# Tuning a nanobody against Streptococcus diaminopimelate epimerase

The starting design was a 122-residue nanobody modelled against Streptococcus diaminopimelate epimerase, or possibly one domain of it. Its CDR3 lay along a target strand, while CDR1, CDR2 and part of the framework gathered around the end of a nearby helix. Nothing here was measured in a lab: the structures and binding effects were all computed.

Target sequence: MKEKIYHPQLEHSAKNMGSGGLEVLSTPALVAFMENLAYEVLQENLPKGQSSVGTQISIEHLAASPIHQTIRIQINEWKKDGRKHIFTLQAYANQTLLATAQHTRYIVDVERFLGKLS

Starting nanobody: QVQLVESGGGLVQAGASLRLSCAASGSFSSDEVWFMGWYRQAPGKQRELVAAINLDEGTINYADSVKGRFTISRDRAKNMVYLQMNSLKPEDTAVYYCNFLLEKDTIVRPSWGQGTQVTVSS

Predicted complex (target, then binder):
């Protein structure tokens, strides 16, 4: 089971990110941390020239946390269908469940992917 | 339920060769394995991918630092994966780990070995 510890800062607050008015950990920042973990898990197994891109994430942000509270994020399940990878994640503050998420990423060839944008 | 055991490490002089082996055992079908990789971790550094076979993509990939010197191969019938390491350099000194990624009913299950030490003296 892969997990990672995150240390949110004031820039990750709802107030500073513009997603709300309070100095609490924002939902968008938590989404970014969850994507980061899934990204790193895939990148560990990819050669140079390949990466992954997120195409979907759904989150249930179940409890608030103070902005400087240490957050532990873990992958609970990893599914694969070809280049499509689906992760189920949970985020915790100590023993309190803060959020659950499901996240989809696709493996891409970097040059081909970026070439289509230009 | 998959156990990986690495072997073949040791102390050698620069320029020598070693062949690492990774034996997979336990309750699984060889058809479930879709990725086999060798990784290494030097003291104070992060673990890095050295060589991998991706069966879904039909590809074999190497880190730039080992291209032309290392060769990954497998024996599907015996659930073995090998790393032939030629022209060894002191920079290759690390603990080498074997990794299999299995998939059954879409669910991915990673399995890691405990590692084998490779030390290359100058």
């Amino acid at each position: 089971m892969k997990e990672k510890i995150y240390h949110p800062q004031l820039e990750h607050s709802a107030k500073n990110m513009g997603s709300g008015g309070l100095e609490v950990l924002s939902t968008p920042a938590l989404v970014a941390f969850m994507e980061n973990l899934a990204y790193e898990v895939l990148q560990e197994n990819l050669p140079k020239g390949q990466s992954s891109v997120g195409t979907q994430i759904s989150i249930e942000h179940l409890a608030a946390s103070p902005i400087h509270q240490t957050i532990r994020i873990q992958i609970n399940e990893w599914k694969k269908d070809g280049r499509k990878h689906i992760f189920t994640l949970q985020a915790y503050a100590n023993q309190t469940l803060l959020a659950t998420a499901q996240h989809t990423r696709y493996i891409v060839d970097v040059e081909r992917f970026l070439g289509k944008l230009s | 339920q998959v156990q990986l055991v690495e072997s073949g490490g040791g102390l050698v002089q620069a320029g020598a060769s070693l062949r690492l082996s990774c034996a997979a055992s336990g309750s699984f079908s060889s058809d479930e394995v879709w990725f086999m990789g060798w990784y290494r971790q030097a003291p104070g550094k992060q673990r890095e991918l050295v060589a991998a076979i991706n069966l879904d993509e039909g590809t074999i990939n190497y880190a730039d630092s080992v291209k032309g010197r290392f060769t990954i191969s497998r024996d599907r019938a015996k659930n073995m994966v090998y790393l032939q390491m030629n022209s060894l350099k002191p920079e290759d000194t690390a603990v080498y780990y074997c990794n299999f990624l299995l998939e059954k009913d879409t669910i991915v299950r990673p399995s890691w070995g405990q590692g084998t030490q490779v030390t290359v003296s100058s």

Numbering runs sequentially along each chain, without an antibody scheme. Binder V108 and T106 made backbone hydrogen bonds to target W78 and K80. At the helix end, binder F35, Y39 and L101 met target N45. Binder D56, E57 and D64 formed salt bridges with target K80, R83 and K48, respectively.

Every change below was made in the binder, and each mutant was built on and compared with the current lead, initially the starting design.

## Mutant 1: E57→K

E57, in CDR2, formed a salt bridge with target R83. With lysine there, computed binding dropped sharply, and the nanobody could not be placed reliably. Reversing the charge probably turned attraction to R83 into repulsion.

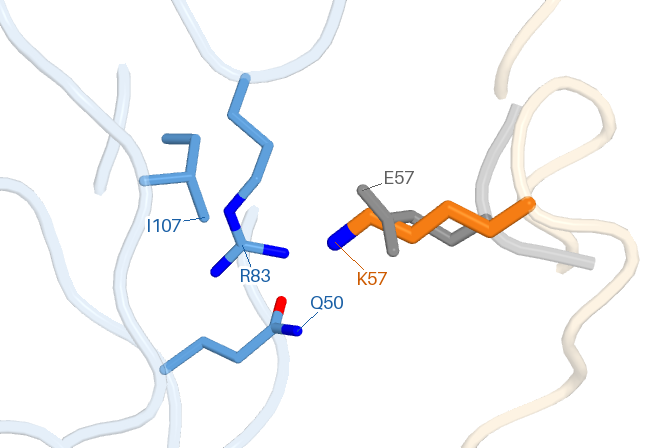
E57→K near target Q50, R83 and I107, with the old side chain gray, the new one orange and target residues blue. In every panel, a dashed line is a polar contact in that particular model; only those that persist from model to model count as bonds in the text.

## Mutant 2: N61→D/L101→F/I107→L/V108→A

N61 in CDR2 rested against target P47. In CDR3, L101 touched target N45, I107 touched K79, and V108 lay across W78, K79 and K80.

This mutant was predicted to bind far worse, and no dependable complex emerged. Shrinking V108 may have removed useful nonpolar surface, but any of the four changes could have contributed.

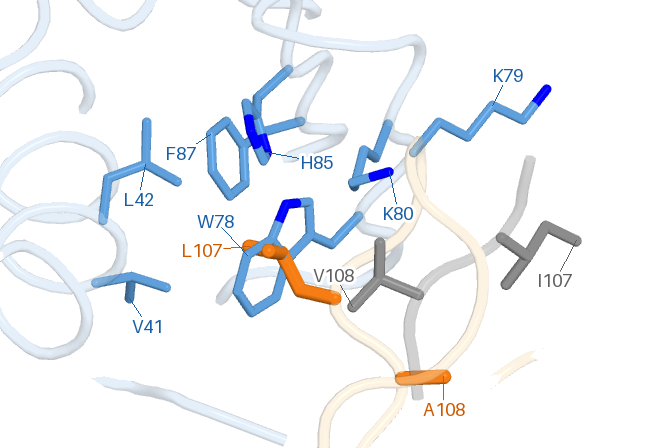
I107→L/V108→A laid onto the earlier pose, with target residues including W78, K79 and K80.

## Mutant 3: T106→E

T106, in CDR3, hydrogen-bonded to target K80, backbone to backbone. Computed binding held about level with glutamate, so the lead stayed. The bond survived, although the new negative charge sat close to target D81. A main-chain contact can tolerate different side chains, which likely explains the indifference.

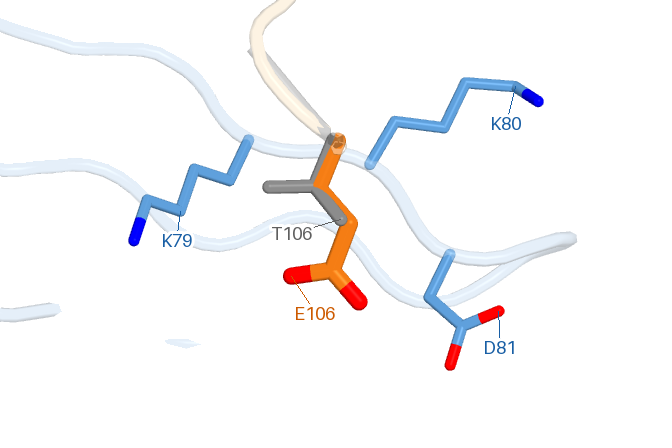
T106→E beside target K79, K80 and D81.

## Mutant 4: N54→R

N54, in CDR2, had no consistent contact with the target. The modelled interaction got stronger with arginine, and this became the current lead.

R54 hydrogen-bonded to the backbone of target N45 and leaned against P47. Its length apparently closed a gap that asparagine could not span. Helix ends like this often expose backbone carbonyls, which suit a positively charged hydrogen-bond donor.

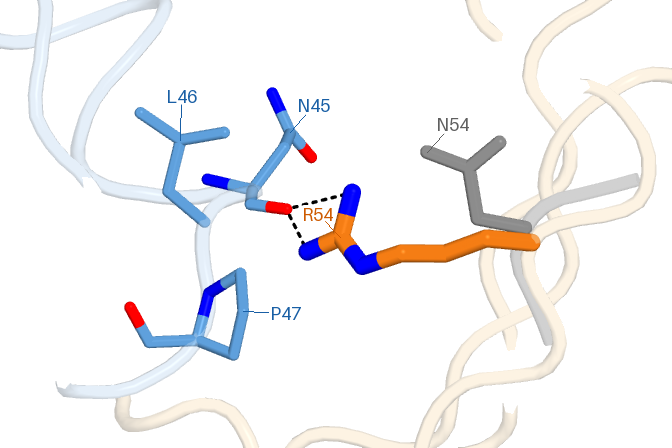
N54→R with target N45, L46 and P47.

## Mutant 5: E103→N

E103, in CDR3, only grazed target K80. Replacing it sent computed binding steeply down and left the binding position uncertain. So faint a contact did not account for the loss, though an acid can attract a lysine without touching it closely.

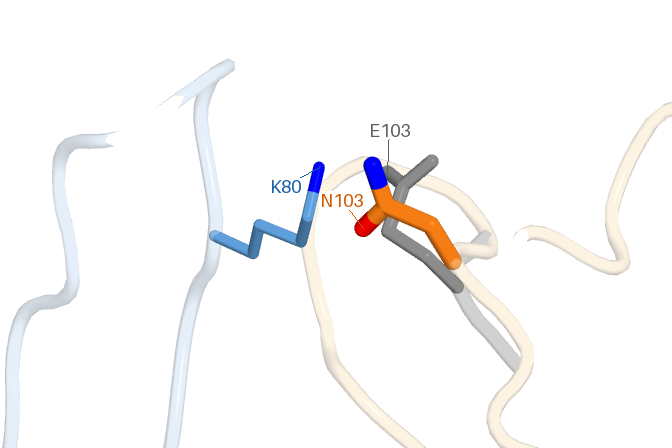
E103→N near target K80.

## Mutant 6: F35→R/M36→V/R54→D/T106→G

In CDR1, F35 sat against target N45 and M36 made no regular contact. R54 engaged target N45 and P47, and T106 held the backbone of K80.

The combination was predicted to bind worse. R35 bonded to the target's N45 backbone, G106 kept the main-chain bond, and neither V36 nor D54 engaged the target. Binder W34 picked up target W78 and H85, while binder V108 lost K79. Giving up R54 was a plausible cause, though it was not isolated.

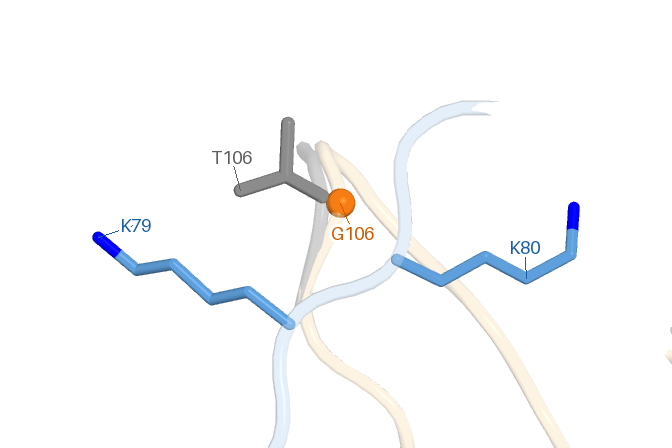
T106→G next to target K79 and K80.

## Mutant 7: E103→A

Here E103, with its glancing contact to target K80, became alanine. The modelled interaction weakened, and A103 had no lasting contact. Both neutral replacements had now lost ground, suggesting that the negative charge mattered. The contacts did not explain why asparagine cost more.

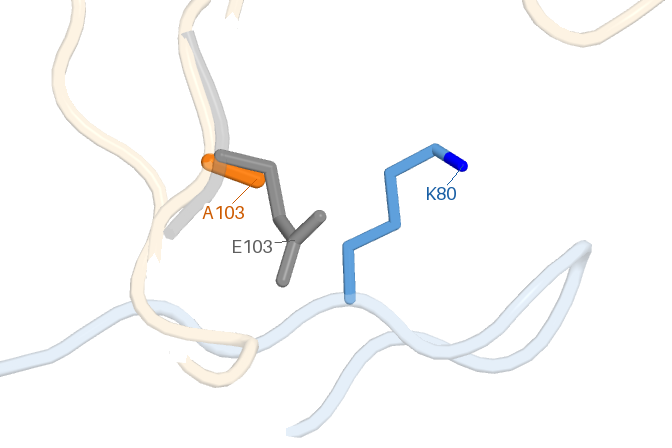
E103→A near target K80.

## Mutant 8: E57→R

E57, the salt-bridge partner of target R83, was changed to arginine. Computed binding fell a long way, and no trustworthy arrangement was found. As with lysine, the likely problem was one positive charge facing another.

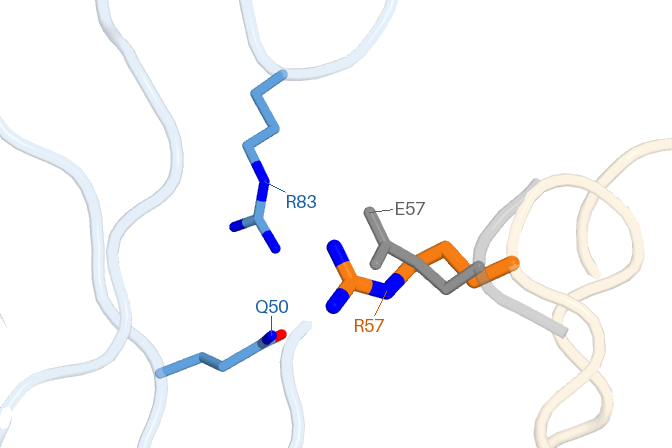
E57→R with target Q50 and R83.

## Mutant 9: W34→Y

W34, in CDR1, lay against target K80. The tyrosine version was predicted to bind better and took over as the current lead, carrying R54 with it.

Y34 touched the same lysine, so the contacts offered no clear explanation. Either aromatic ring can cover lysine's hydrocarbon stem, and the smaller one may simply have fitted more comfortably.

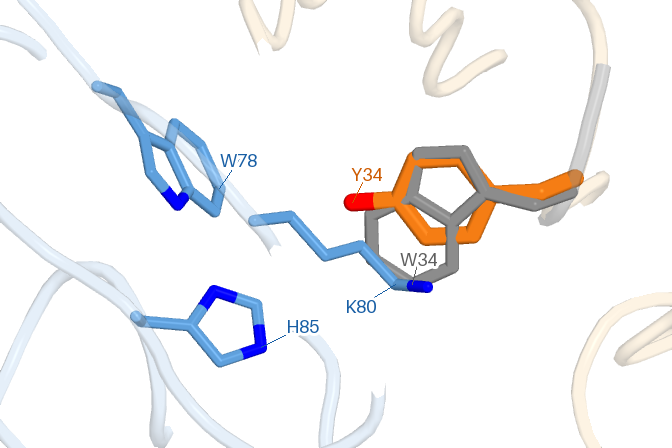
W34→Y with target W78, K80 and H85.

## Mutant 10: F35→S

F35 rested its ring on target N45. With serine, the modelled interaction became much weaker.

S35 hydrogen-bonded to N45, but the nanobody shifted. Framework Y39 gave up its bonds to target N45 and the E44 backbone, and bonded to the E44 side chain instead. Binder Q46 reached target I5, while binder R47 lost its salt bridge with E44. In this sequence background, the new contacts apparently did not repay those lost.

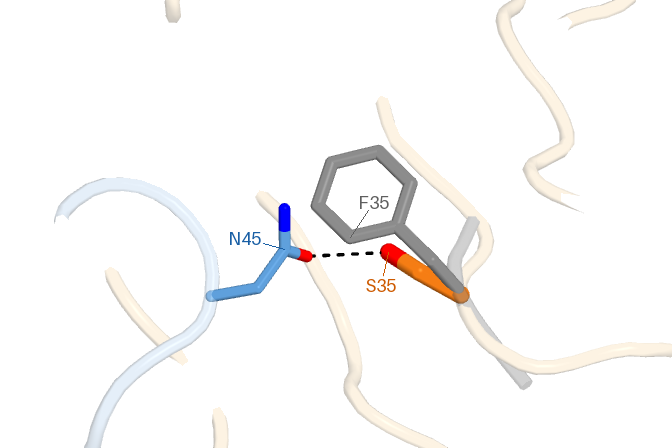
F35→S at target N45, with the old binder laid onto the new pose.

## Mutant 11: F35→R/T106→A/I107→R/P110→V

F35 touched target N45, while CDR3 residues T106, I107 and P110 met target K80, K79 and W78, respectively. Together, the changes drove computed binding far down.

R35 bonded to the target's N45 backbone, A106 kept the main-chain bond and touched K79, V110 stayed on W78, and R107 merely brushed the strand. Binder R54 switched from target N45 to Q50, binder N99 also lost N45, and binder D56 lost K80. R35 may have displaced R54, and R107 put positive charge near target K79, but neither effect was tested alone.

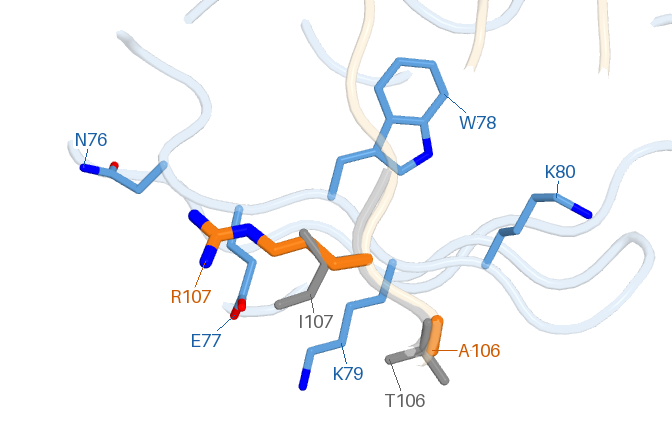
I107→R/T106→A along target N76 through K80.

## Mutant 12: F35→R/R54→D/R109→S/P110→E

F35 and R54 both engaged target N45, and R54 also touched P47. In CDR3, R109 had no stable partner and P110 lay on target W78.

This mutant was predicted to bind much worse. R35 bonded to the N45 backbone, while D54 and S109 stayed out of contact. Binder E110 and E103 gained salt bridges with target K2 and K80, but binder N99, L101 and W112 lost target N45, W78 and E44, respectively. Those losses, along with that of R54, may have outweighed the new charge pairs.

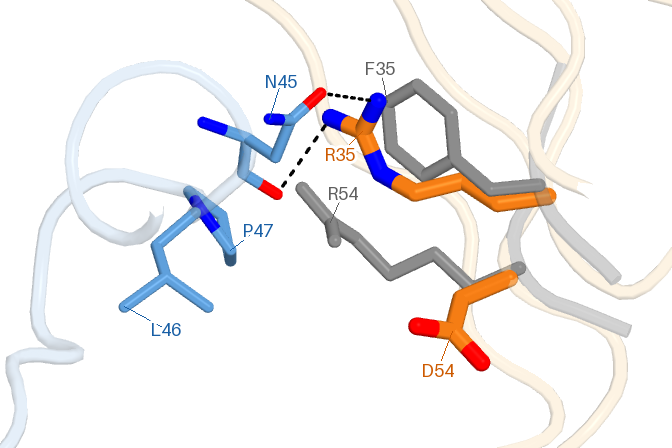
F35→R/R54→D around target N45, L46 and P47.

## Mutant 13: Y34→K

Y34 covered part of target K80. Computed binding went down when it became lysine.

K34 found no steady partner. Binder E103 moved in to form a salt bridge with K80, but binder F35, E57 and V108 lost target N45, R83 and K79, respectively. A flexible, positive side chain was probably a poor substitute for a ring beside a target lysine.

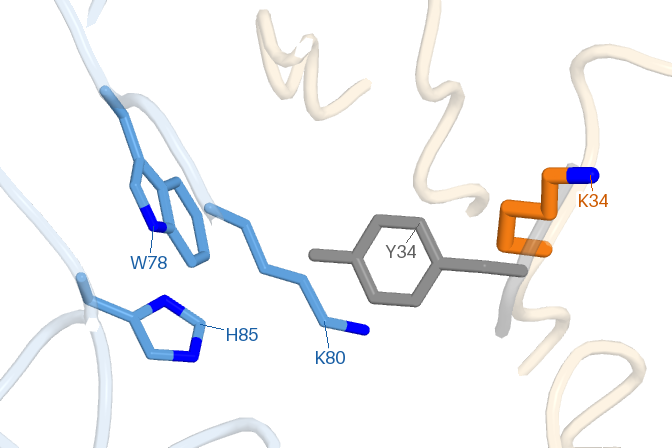
Y34→K with target W78, K80 and H85.

## Mutant 14: G58→R

G58, in CDR2, did not engage the target. Arginine left the modelled interaction essentially unchanged and was not kept. R58 also stayed clear of the target, which likely explains the tolerance, although binder P110 lost touch with target W78.

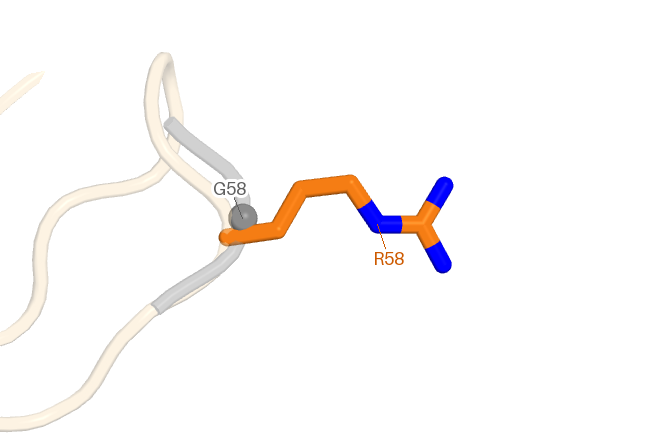
G58→R, with no target residue close enough to draw.

## Mutant 15: F35→S/L55→S/G58→R/T106→G

F35 touched target N45, and T106 bonded to the K80 backbone. L55 and G58, both in CDR2, had no regular target contacts. Computed binding went up, and all four changes joined Y34 and R54 in the current lead.

S35 hydrogen-bonded to target N45, G106 kept the backbone bond, and S55 and R58 remained off the interface. The nanobody shifted, with much the same framework gains and losses as in mutant 10, but now Y39 also bonded to target K2.

F35→S alone had been very costly and G58→R alone neutral, so the benefit seemed to depend on context. Glycine's flexibility may have helped CDR3 accommodate the shift, but no single change could be credited.

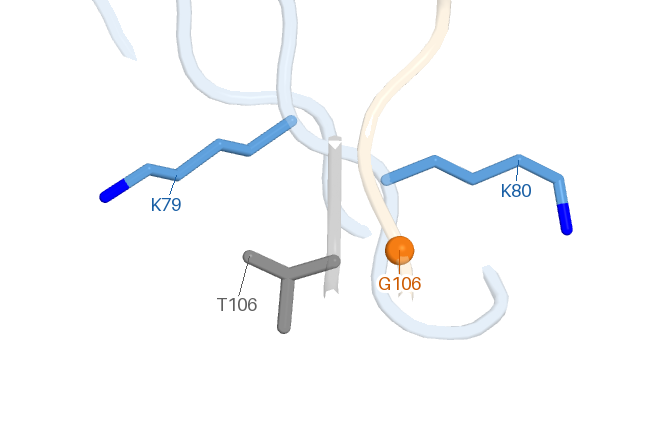
T106→G beside target K79 and K80.

## Mutant 16: P110→V

In the shifted pose, P110 touched target M1. The valine mutant was predicted to bind about equally well, and the lead kept proline.

V110 touched both M1 and K2, and binder W112 bonded to the M1 backbone. Meanwhile, binder E103 and V108 both lost target K80. Gains at the target's N-terminus seemingly balanced losses on the strand.

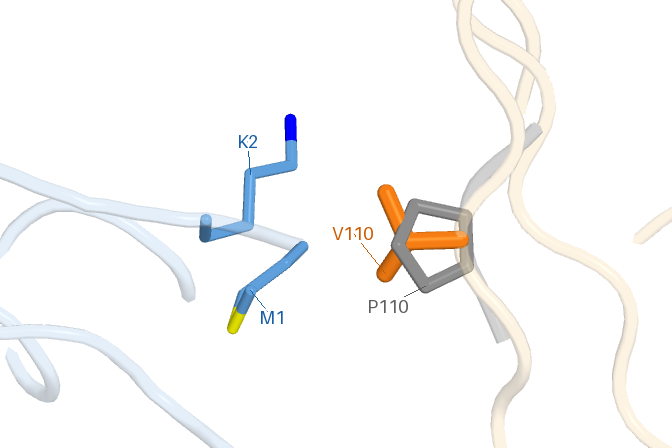
P110→V with target M1 and K2.

## Mutant 17: E32→D

E32, in CDR1, made no persistent target contact. Shortening it to aspartate hardly moved computed binding, and the change was not retained. D32 also stayed out of contact, though binder V108 lost target K80. Keeping the same charge away from the interface probably disturbed little.

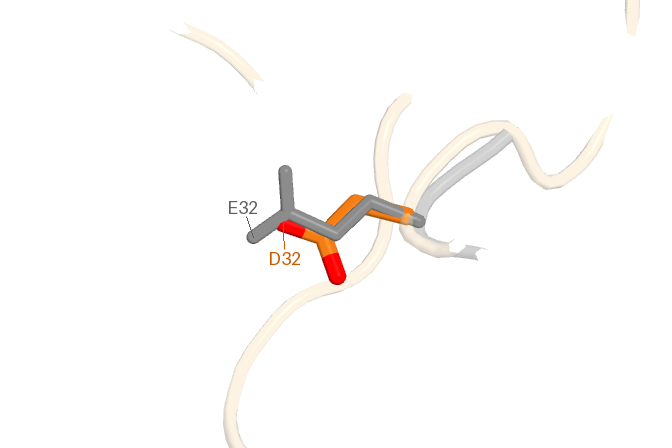
E32→D, with no target residue near enough to show.

## Mutant 18: Y34→K

Y34 still lay against target K80 when lysine was tried in this newer background. The modelled interaction weakened drastically, and no credible placement remained. Like mutant 13, this suggested a preference for a ring over a positive charge here, though the larger penalty went unexplained.

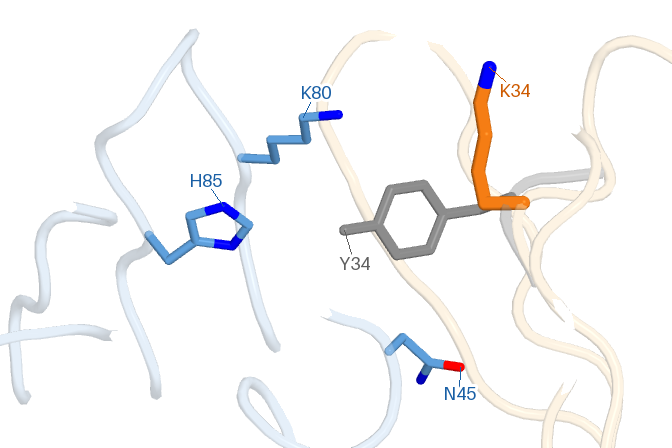
Y34→K with target N45, K80 and H85.

## Mutant 19: N61→D

N61 now hydrogen-bonded to the backbones of target E44 and L46. With aspartate, computed binding plunged and the complex could not be modelled with confidence.

Asparagine can donate hydrogen bonds to backbone carbonyls, whereas charged aspartate cannot, and it would also add negative charge near E44. The same change may have contributed to the loss in mutant 2.

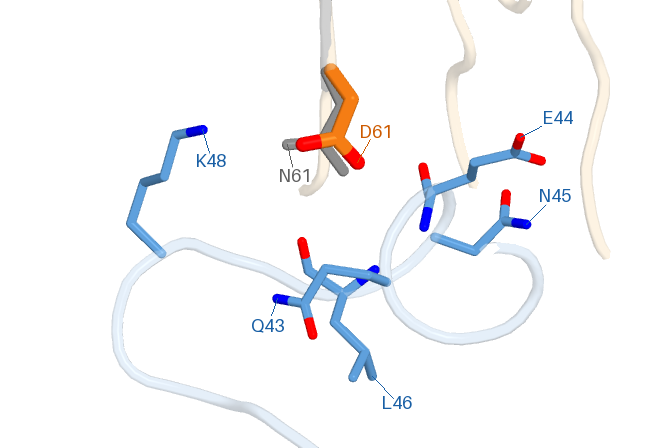
N61→D laid onto the earlier pose, with target Q43, E44, N45, L46 and K48.

## The best design and what the target wants

The best design was mutant 15, carrying W34→Y/F35→S/N54→R/L55→S/G58→R/T106→G. It was predicted to bind far better than the start, with a confidently modelled interface.

Final nanobody: QVQLVESGGGLVQAGASLRLSCAASGSFSSDEVYSMGWYRQAPGKQRELVAAIRSDERTINYADSVKGRFTISRDRAKNMVYLQMNSLKPEDTAVYYCNFLLEKDGIVRPSWGQGTQVTVSS

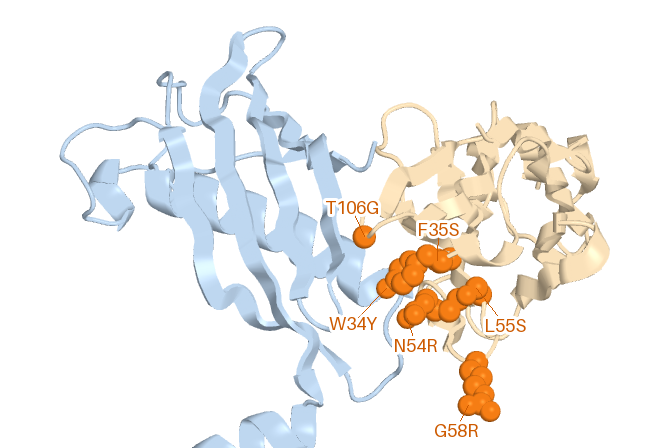
The final complex, with the target pale blue, the binder pale orange and side chains that differ from the start as orange spheres.

Along the target's W78–K80 strand, the predictions favor backbone pairing from binder positions 106 and 108, with nonpolar L101 and V108 against W78. They also favor an aromatic at 34, tyrosine over tryptophan, and an acid at 103, both facing target K80.

At the helix end around target E44–P47, they favor hydrogen-bond donors, especially binder R54 and N61, with T59 resting on the adjoining loop. Serine at 35 suited the models only alongside its companion changes. In that pose, binder Y39, Q46, N99, P110 and W112 extended the interface over the target's N-terminal residues.

The predictions argue against positive charge at binder 34 or 57, aspartate at 61, and neutralizing E103. Arginine at 35 and aspartate at 54 appeared only in combinations predicted to bind worse, so they are suspect but unproven. Binder positions 32, 58, 106 and 110 each tolerated the single change tried there.